Target: UPF0102 protein Hsw_0266 from Hymenobacteraceae, possibly a single domain: MPTAAHQLGHDGEETALQYLLARGYKLLYRNFRHRRAEVDLIMHRGRELLVFVEVKTRSSAQYGHPEEFVTERKRQLLRLAAEHLQEELNWAGDIRFDILALSPTTQGLRIEHFEDAFW

Starting nanobody, numbered sequentially along the chain: QVQLVESGGGSVQPGESLRLSCQASGRVSGFLYTAWYRQAPGKQRELVARIKLFGNIEYGDSAWGRFTISRDNTRNTVYLQMTSLNVEDTAVYYCNGGLLEEGRIVLLAEYWGRGTQVTVSS

Computed backbone of the complex, before any changes:
């Protein structure tokens, strides 16, 4: 029984955050809500890049295409949240939508980061 | 292969202090977190304290106010300072760490030490 899978049942979003921090992103918001949109993590790199991250924790390891992780309704909500936040922050840099998929395996937690996964 | 080695366990009287050490060896590029867990006989393993890559700390309920986790990056060592020990702290204490391993896939691999016994008795 993999210990990582047990620990991650409660901490998938936290693991995603720590992974992104280790790769040089900084946290702006966690569990951001705007109207009906909920964004798991909003990260940035300086003033150049604002990243909206959807975290997906899976019970099995098979993943298809990253765009299949997020419904069209969810994409629409995320775009509206991004437009709102761009205005609020007077953001002049780029915006990116990412998916971070976490899958338990016998060897540990597999992390797949799909940069620029949808818009 | 990465190994986590605990030391510093032993027998003490109630009210005394102990400092546990966990040293990482092998090919270590950096842990996202390192933690101490403990397991008393007949009980489930429980989190004592966790320190994350950039220094944020999470304490378990049993450690609150009495135990302190810290890290010495020059020695690849994480410490657990335990004070005001009582008989309920008697357990095997395990070092635990999560390491990003980048190969064919990116994997957060979890490592466990073999444990060090702490016994508190009058």
């Amino acid at each position: 029984m993999p210990t990582a899978a047990h620990q991650l049942g409660h901490d998938g979003e936290e693991t995603a955050l720590q992974y992104l921090l280790a790769r040089g992103y900084k946290l702006l918001y966690r569990n951001f809500r705007h109207r009906r949109a909920e964004v798991d993590l909003i990260m940035h790199r300086g003033r150049e890049l604002l990243v909206f991250v959807e975290v997906k924790t899976r019970s099995s390891a098979q993943y298809g295409h990253p765009e299949e992780f997020v419904t069209e309704r969810k994409r629409q909500l995320l775009r509206l949240a991004a437009e709102h936040l761009q205005e609020e922050l007077n953001w002049a840099g780029d915006i990116r939508f990412d998916i971070l998929a976490l899958s338990p395996t016998t060897q540990g937690l597999r992390i797949e980061h799909f940069e620029d996964a949808f818009w | 292969q990465v190994q986590l080695v605990e030391s510093g366990g032993g027998s003490v009287q109630p009210g005394e202090s102990l400092r546990l050490s966990c040293q990482a060896s092998g090919r270590v590029s950096g842990f996202l977190y390192t933690a101490w867990y403990r397991q008393a006989p007949g009980k489930q393993r429980e989190l004592v304290a966790r320190i994350k890559l950039f220094g944020n700390i999470e304490y378990g309920d049993s450690a609150w106010g009495r135990f302190t986790i810290s890290r010495d990056n020059t020695r690849n060592t994480v410490y657990l300072q335990m004070t005001s020990l009582n008989v309920e702290d008697t357990a095997v204490y395990y070092c635990n760490g999560g390491l990003l391993e980048e190969g064919r896939i990116v994997l957060l691999a979890e490592y466990w030490g073999r444990g060090t016994q702490v016994t508190v008795s009058s």

All structures and binding outcomes here are computed predictions, with nothing measured experimentally.

## Mutant 1

L53F and F54Y alter the binder's CDR2, and L100A its CDR3. The original side chains rest against the target's helical Ala22, Leu21 and Tyr19, respectively. Predicted affinity decreases, and the nanobody cannot be placed reliably. Alanine may be too short to cover Tyr19, but the three effects are not separable.

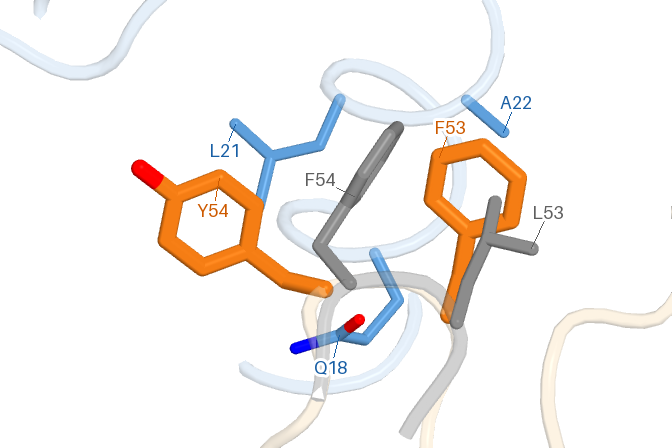
L53F and F54Y near target Gln18, Leu21 and Ala22, with old side chains gray, new ones orange and target residues blue. Only one of the repeated predictions is pictured each time, with dashes for its possible hydrogen bonds; the text follows the consensus of the predictions, so the two can differ.

## Mutant 2

L107R replaces a CDR3 leucine lying along target Gln107, Gly108 and Leu109. Computed binding goes down, with no dependable pose. A long, charged side chain probably fits this spot poorly, especially with target Arg110 nearby.

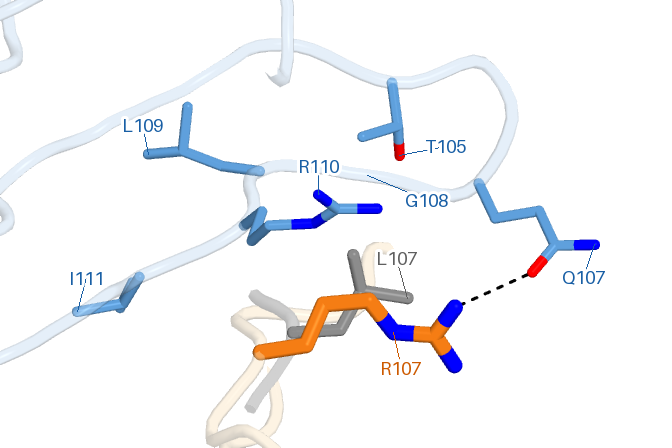
L107R beside target Thr105 and Gln107 through Ile111.

## Mutant 3

F54Y, L100Y and V106Y introduce three tyrosines. Binder Phe54 touches target Leu21, Leu100 touches Tyr19, and Val106 pairs its backbone with Ile111. The mutant ranks lower than the start, and its placement is uncertain. Two new rings in CDR3 could crowd the interface.

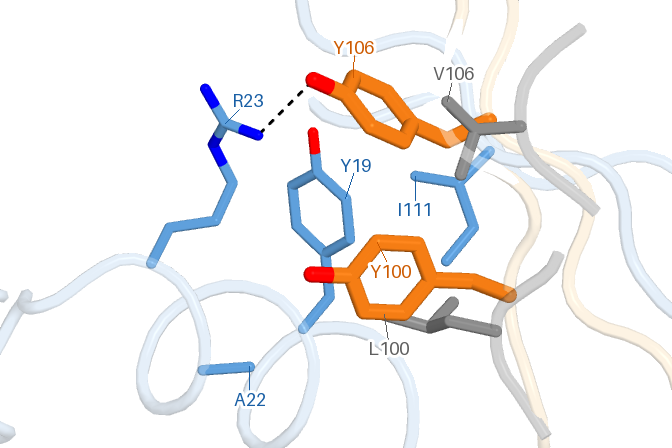
V106Y and L100Y with target Tyr19, Ala22, Arg23 and Ile111.

## Mutant 4

E110D shortens a CDR3 glutamate that makes no lasting contact with the target. Predicted affinity increases, and this becomes the current lead.

Asp110 makes no lasting contact either, but the pose moves. Binder Tyr33 now meets target Ala4 and Leu8, and Leu53 trades Ala22 for Leu8. Binder Phe54 leaves Leu21, and Lys52 loses its salt bridge to Glu14. The effect seems indirect, perhaps through the shape of CDR3.

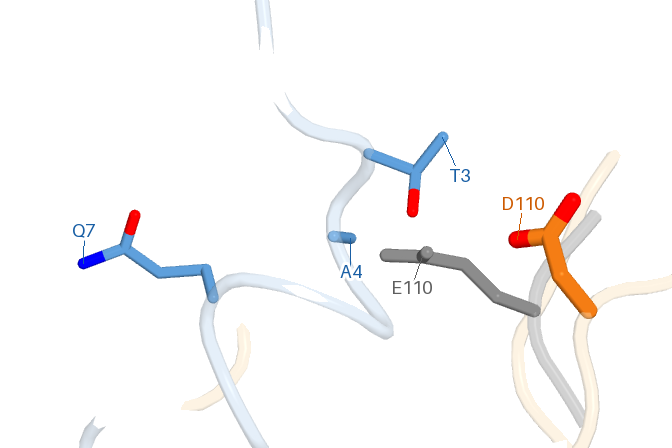
E110D near target Thr3, Ala4 and Gln7.

## Mutant 5

K52Q removes the charge from a CDR2 lysine that has no consistent target partner in the current lead. Predicted binding is much weaker, and no pose is convincing. The lead's contacts do not explain this, though the earlier salt bridge suggests that attraction to target Glu14 may still matter.

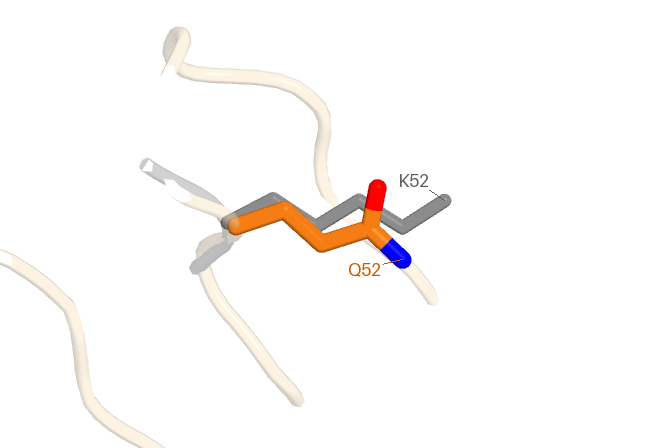
K52Q, with no target residue close enough to be drawn.

## Mutant 6

L53H, V106H and L108V change three aliphatic binder residues. Leu53 touches target Leu8 and Glu14, Val106 touches Tyr19 and Ile111, and Leu108 touches Leu8 and Leu109. The last two also hydrogen-bond to the backbone of the target strand.

Computed binding drops sharply, leaving the arrangement unresolved. Polar histidines and a shorter side chain at 108 plausibly cover these largely nonpolar surfaces less well.

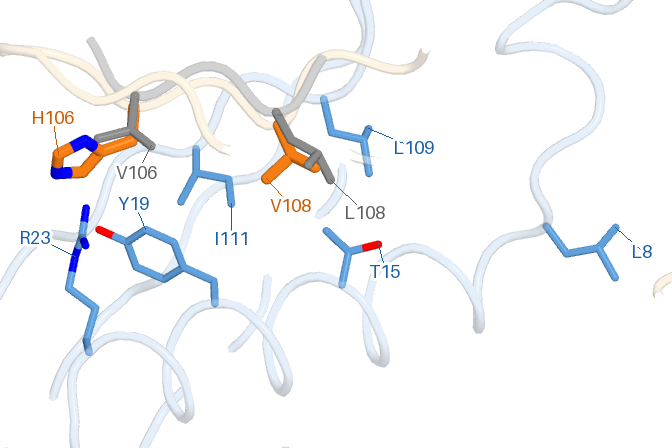
V106H and L108V among target Leu8, Tyr19, Leu109 and Ile111.

## Mutant 7

E102Y replaces the CDR3 glutamate that forms a salt bridge with target Arg23. The change is predicted to destabilize the complex greatly, and no reliable pose emerges. Tyrosine cannot supply the negative charge, so the lost ion pair is the likely cause.

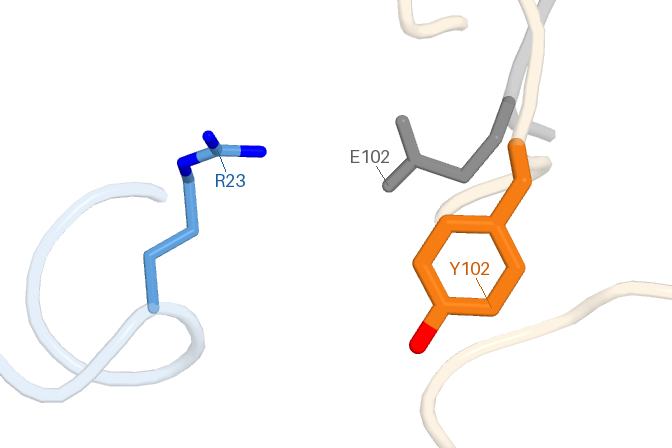
E102Y next to target Arg23.

## Mutant 8

L107E puts an acid in place of the binder leucine against target Gln107, Gly108 and Leu109. Predicted affinity decreases, and the binding mode is unclear. Since arginine also lowers the ranking, this position seems to need an uncharged surface more than a charge of either sign.

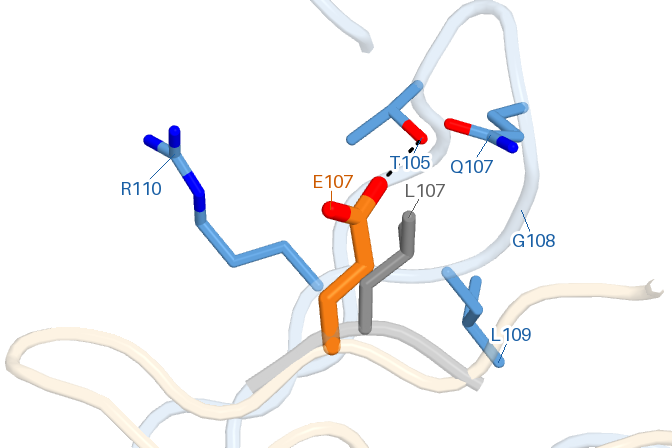
L107E beside target Thr105 and Gln107 through Arg110.

## Mutant 9

L53S and F54L shrink CDR2 residues that touch target Glu14 and, for Leu53, Leu8. L107K replaces the leucine along target residues 107 to 109. This mutant ranks far lower and has no trustworthy placement. Another charge at binder position 107 is a reasonable suspect, although reduced CDR2 packing could contribute.

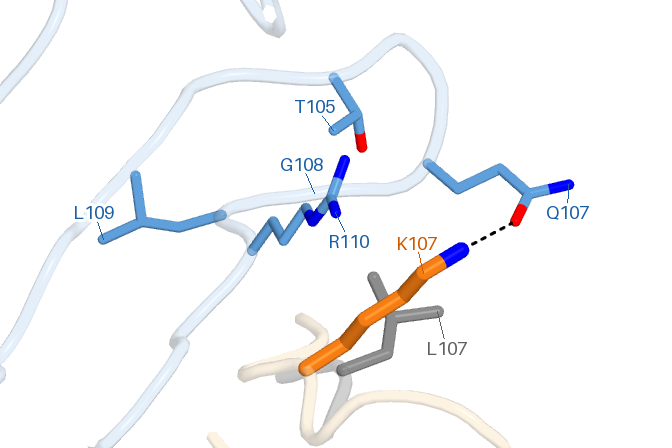
L107K alongside target Thr105 and Gln107 through Arg110.

## Mutant 10

F54D, I105T and L107Y come together. Binder Phe54 lies against target Glu14, Ile105 against Arg110, and Leu107 along residues 107 to 109. Predicted binding is stronger, and all three carry forward.

Binder Asp54 hydrogen-bonds to target Gln18 through both backbone and side chain and touches Leu21, while Leu53 leaves Leu8. Binder Thr105 keeps the Arg110 contact and adds a hydrogen bond to Tyr63. Binder Tyr107 spreads across target Thr105, Gln107 and Arg110, hydrogen-bonding to Gln107. Together, these bonds appear to outweigh placing Asp54 near the similarly charged Glu14.

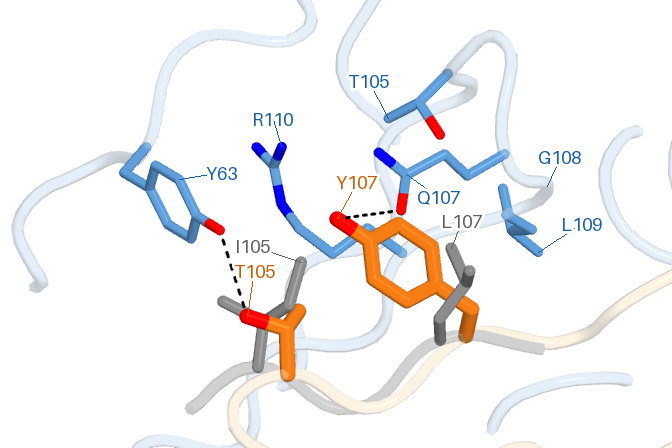
L107Y and I105T with target Tyr63, Thr105, Gln107 and Arg110.

## Mutant 11

Y33W enlarges the CDR1 ring that sits on target Leu8. In CDR3, E102D shortens the partner of Arg23, and A109I enlarges a residue that only grazes target Gln107. Computed binding goes up, making this the current lead.

Binder Trp33 just brushes target Gln7 and Thr15, Asp102 preserves the salt bridge, and Ile109 remains marginal. Binder Leu53 gains contact with Leu21. These modest differences do not clearly account for the gain.

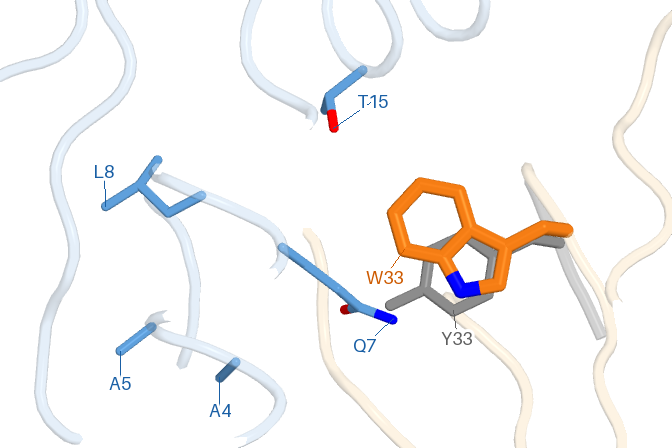
Y33W near target Ala4, Ala5, Gln7, Leu8 and Thr15.

## Mutant 12

L32Q, L100Y and V106T each add a polar group. Binder Leu32, in CDR1, touches target Gln18 and Tyr19. Leu100 also touches Tyr19, and Val106 lies against Ile111, paired with its backbone. Predicted affinity falls steeply, and the pose is in doubt. The patch around Tyr19 and Ile111 may prefer compact, nonpolar partners.

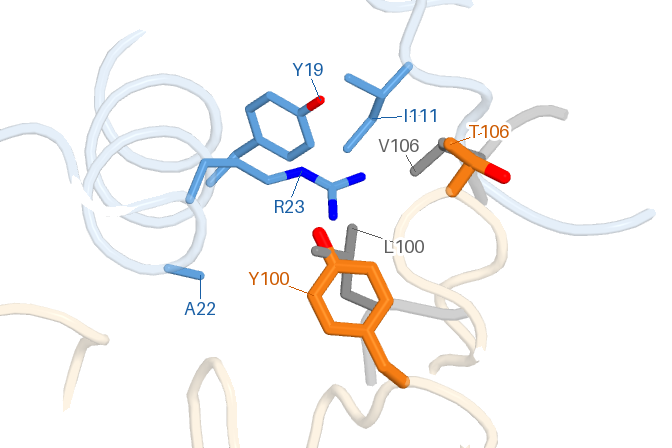
V106T and L100Y, overlaid on the earlier design's pose, with target Tyr19, Ala22, Arg23 and Ile111.

## Mutant 13

L100F and V106I enlarge the binder residues facing target Tyr19 and Ile111. Y107H replaces the ring spanning target Thr105, Gln107, Gly108 and Arg110. Predicted binding is far weaker, with no well-defined complex. Positions 100 and 106 stay nonpolar, so crowding there or reduced coverage by histidine could be responsible.

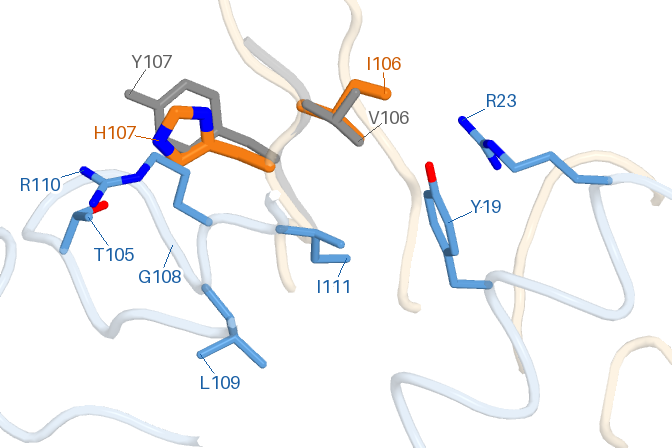
Y107H and V106I near target Tyr19, Thr105, Arg110 and Ile111.

## Mutant 14

R50L, L53F and E58Q all fall in CDR2. Binder Arg50 skims target Asp11, and Glu58 sits close to that same acid. Leu53 touches Leu21 and Ala22, with a backbone hydrogen bond to Gln18. The set is predicted to stabilize the complex and becomes the current lead.

Binder Phe53 keeps the leucine's contacts, Leu50 grazes target Leu8, Gln58 makes no persistent contact, and Trp33 gains Ala5. Relief of repulsion from Asp11 and a broader ring on the helix may both help. L53F also appears in mutant 1, showing that a group's outcome need not apply to each member.

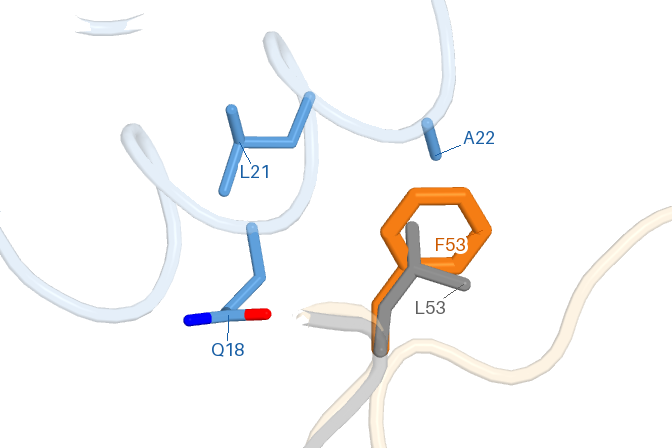
L53F against target Gln18, Leu21 and Ala22.

## Mutant 15

L100R, Y107D and L108M alter CDR3. Binder Leu100 touches target Tyr19, Tyr107 covers residues around Gln107 and hydrogen-bonds to it, and Leu108 meets Leu109 through side chain and backbone. The mutant ranks far lower, and its docking is unreliable. Two charges replace uncharged packing residues, which probably hurts, as charge at 107 does on its own.

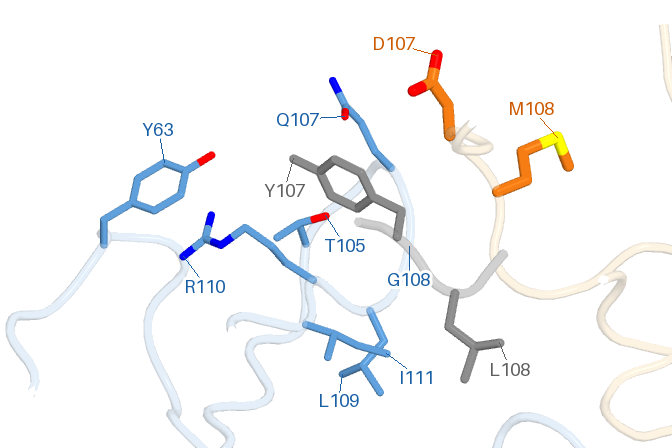
Y107D and L108M, overlaid on the earlier design's pose, with target Tyr63, Thr105 and Gln107 through Ile111.

## Mutant 16

L50V trims a binder residue in faint contact with target Leu8. Y107F removes the hydroxyl from the tyrosine bonded to target Gln107, and L108F enlarges the partner of Leu109. Computed binding goes down substantially.

The nanobody shifts, and its Trp33 loses Ala5. Binder Phe107 retains only target Thr105, without the hydrogen bond. Phe108 keeps its Leu109 contacts and reaches Gly9, while Val50 still grazes Leu8. The missing hydroxyl, added bulk at 108, or both may displace the loop.

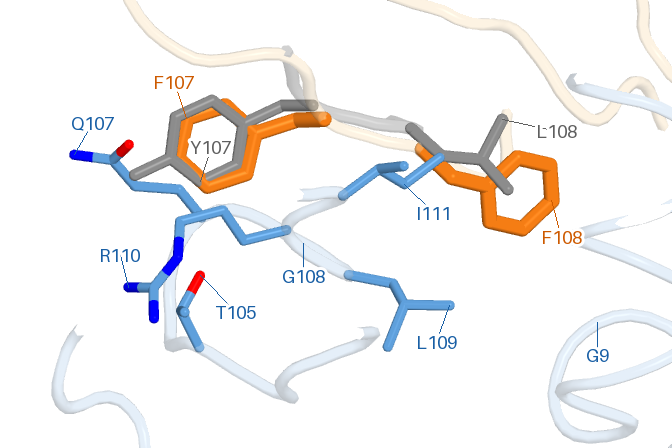
Y107F and L108F with target Gly9, Thr105, Gln107 and Leu109.

## Mutant 17

F53I, Q58Y and L108H are combined. Binder Phe53 covers target Leu21 and Ala22 and bonds through its backbone to Gln18, Gln58 has no regular partner, and Leu108 pairs with Leu109. Predicted affinity decreases greatly, and the pose cannot be trusted. A polar ring against Leu109 is one plausible cause, though it is not tested alone.

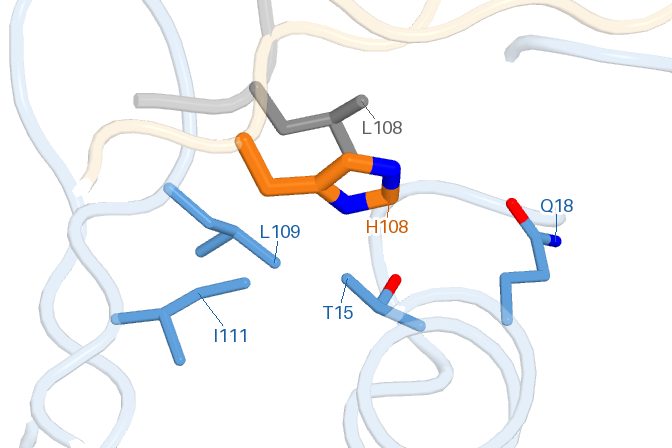
L108H near target Thr15, Gln18, Leu109 and Ile111.

## Mutant 18

L100V shortens the binder leucine against target Tyr19. Predicted binding is essentially unchanged, so the current lead keeps leucine. Valine still reaches Tyr19, and binder Phe53 adds packing against Gln18. A smaller branched side chain apparently suffices here.

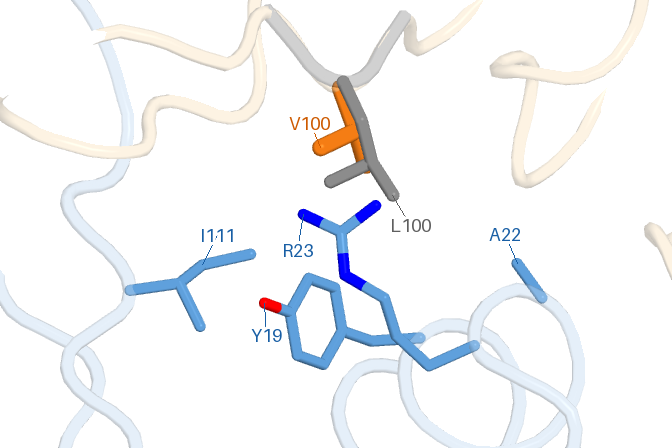
L100V with target Tyr19, Ala22, Arg23 and Ile111.

## The final design and what the predictions favor

The best design is mutant 14, which ranks far above the start and has a confidently predicted interface. It carries Y33W, R50L, L53F, F54D, E58Q, E102D, I105T, L107Y, A109I and E110D.

Final sequence: QVQLVESGGGSVQPGESLRLSCQASGRVSGFLWTAWYRQAPGKQRELVALIKFDGNIQYGDSAWGRFTISRDNTRNTVYLQMTSLNVEDTAVYYCNGGLLEDGRTVYLIDYWGRGTQVTVSS

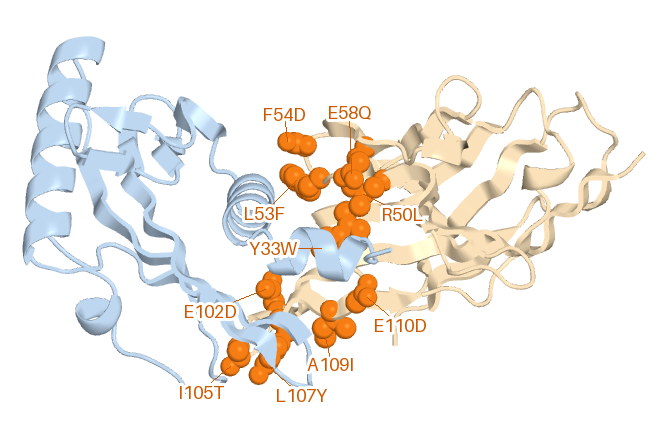
The final complex, with the target pale blue, the binder pale orange and side chains that differ from the start as orange spheres.

The predictions favor a CDR3 whose Val106 and Leu108 pair backbones with target Ile111 and Leu109, adding aliphatic packing. Between them, binder Tyr107 offers a broad ring and a hydrogen bond to target Gln107. Binder Thr105 touches Arg110 and hydrogen-bonds to Tyr63.

On the helical surface, they favor an acid at binder position 102 for target Arg23, and lysine at 52, which bridges to Glu14 again in the final model. Target Tyr19 takes binder Leu32 and either leucine or valine at 100. Binder Phe53 and Asp54 combine packing around Leu21 with hydrogen bonds to Gln18. Binder Trp33 covers target Ala4, Ala5 and Leu8, with framework Tyr37 also meeting Ala4. Aspartate at binder position 110 helps without a steady contact.

The clearest changes to avoid, each tested alone, are a charge at binder position 107, tyrosine for the acid at 102, and glutamine for Lys52. Bulkier or more polar residues at 100, 106 and 108 also look unfavorable, although that evidence comes only from combined changes.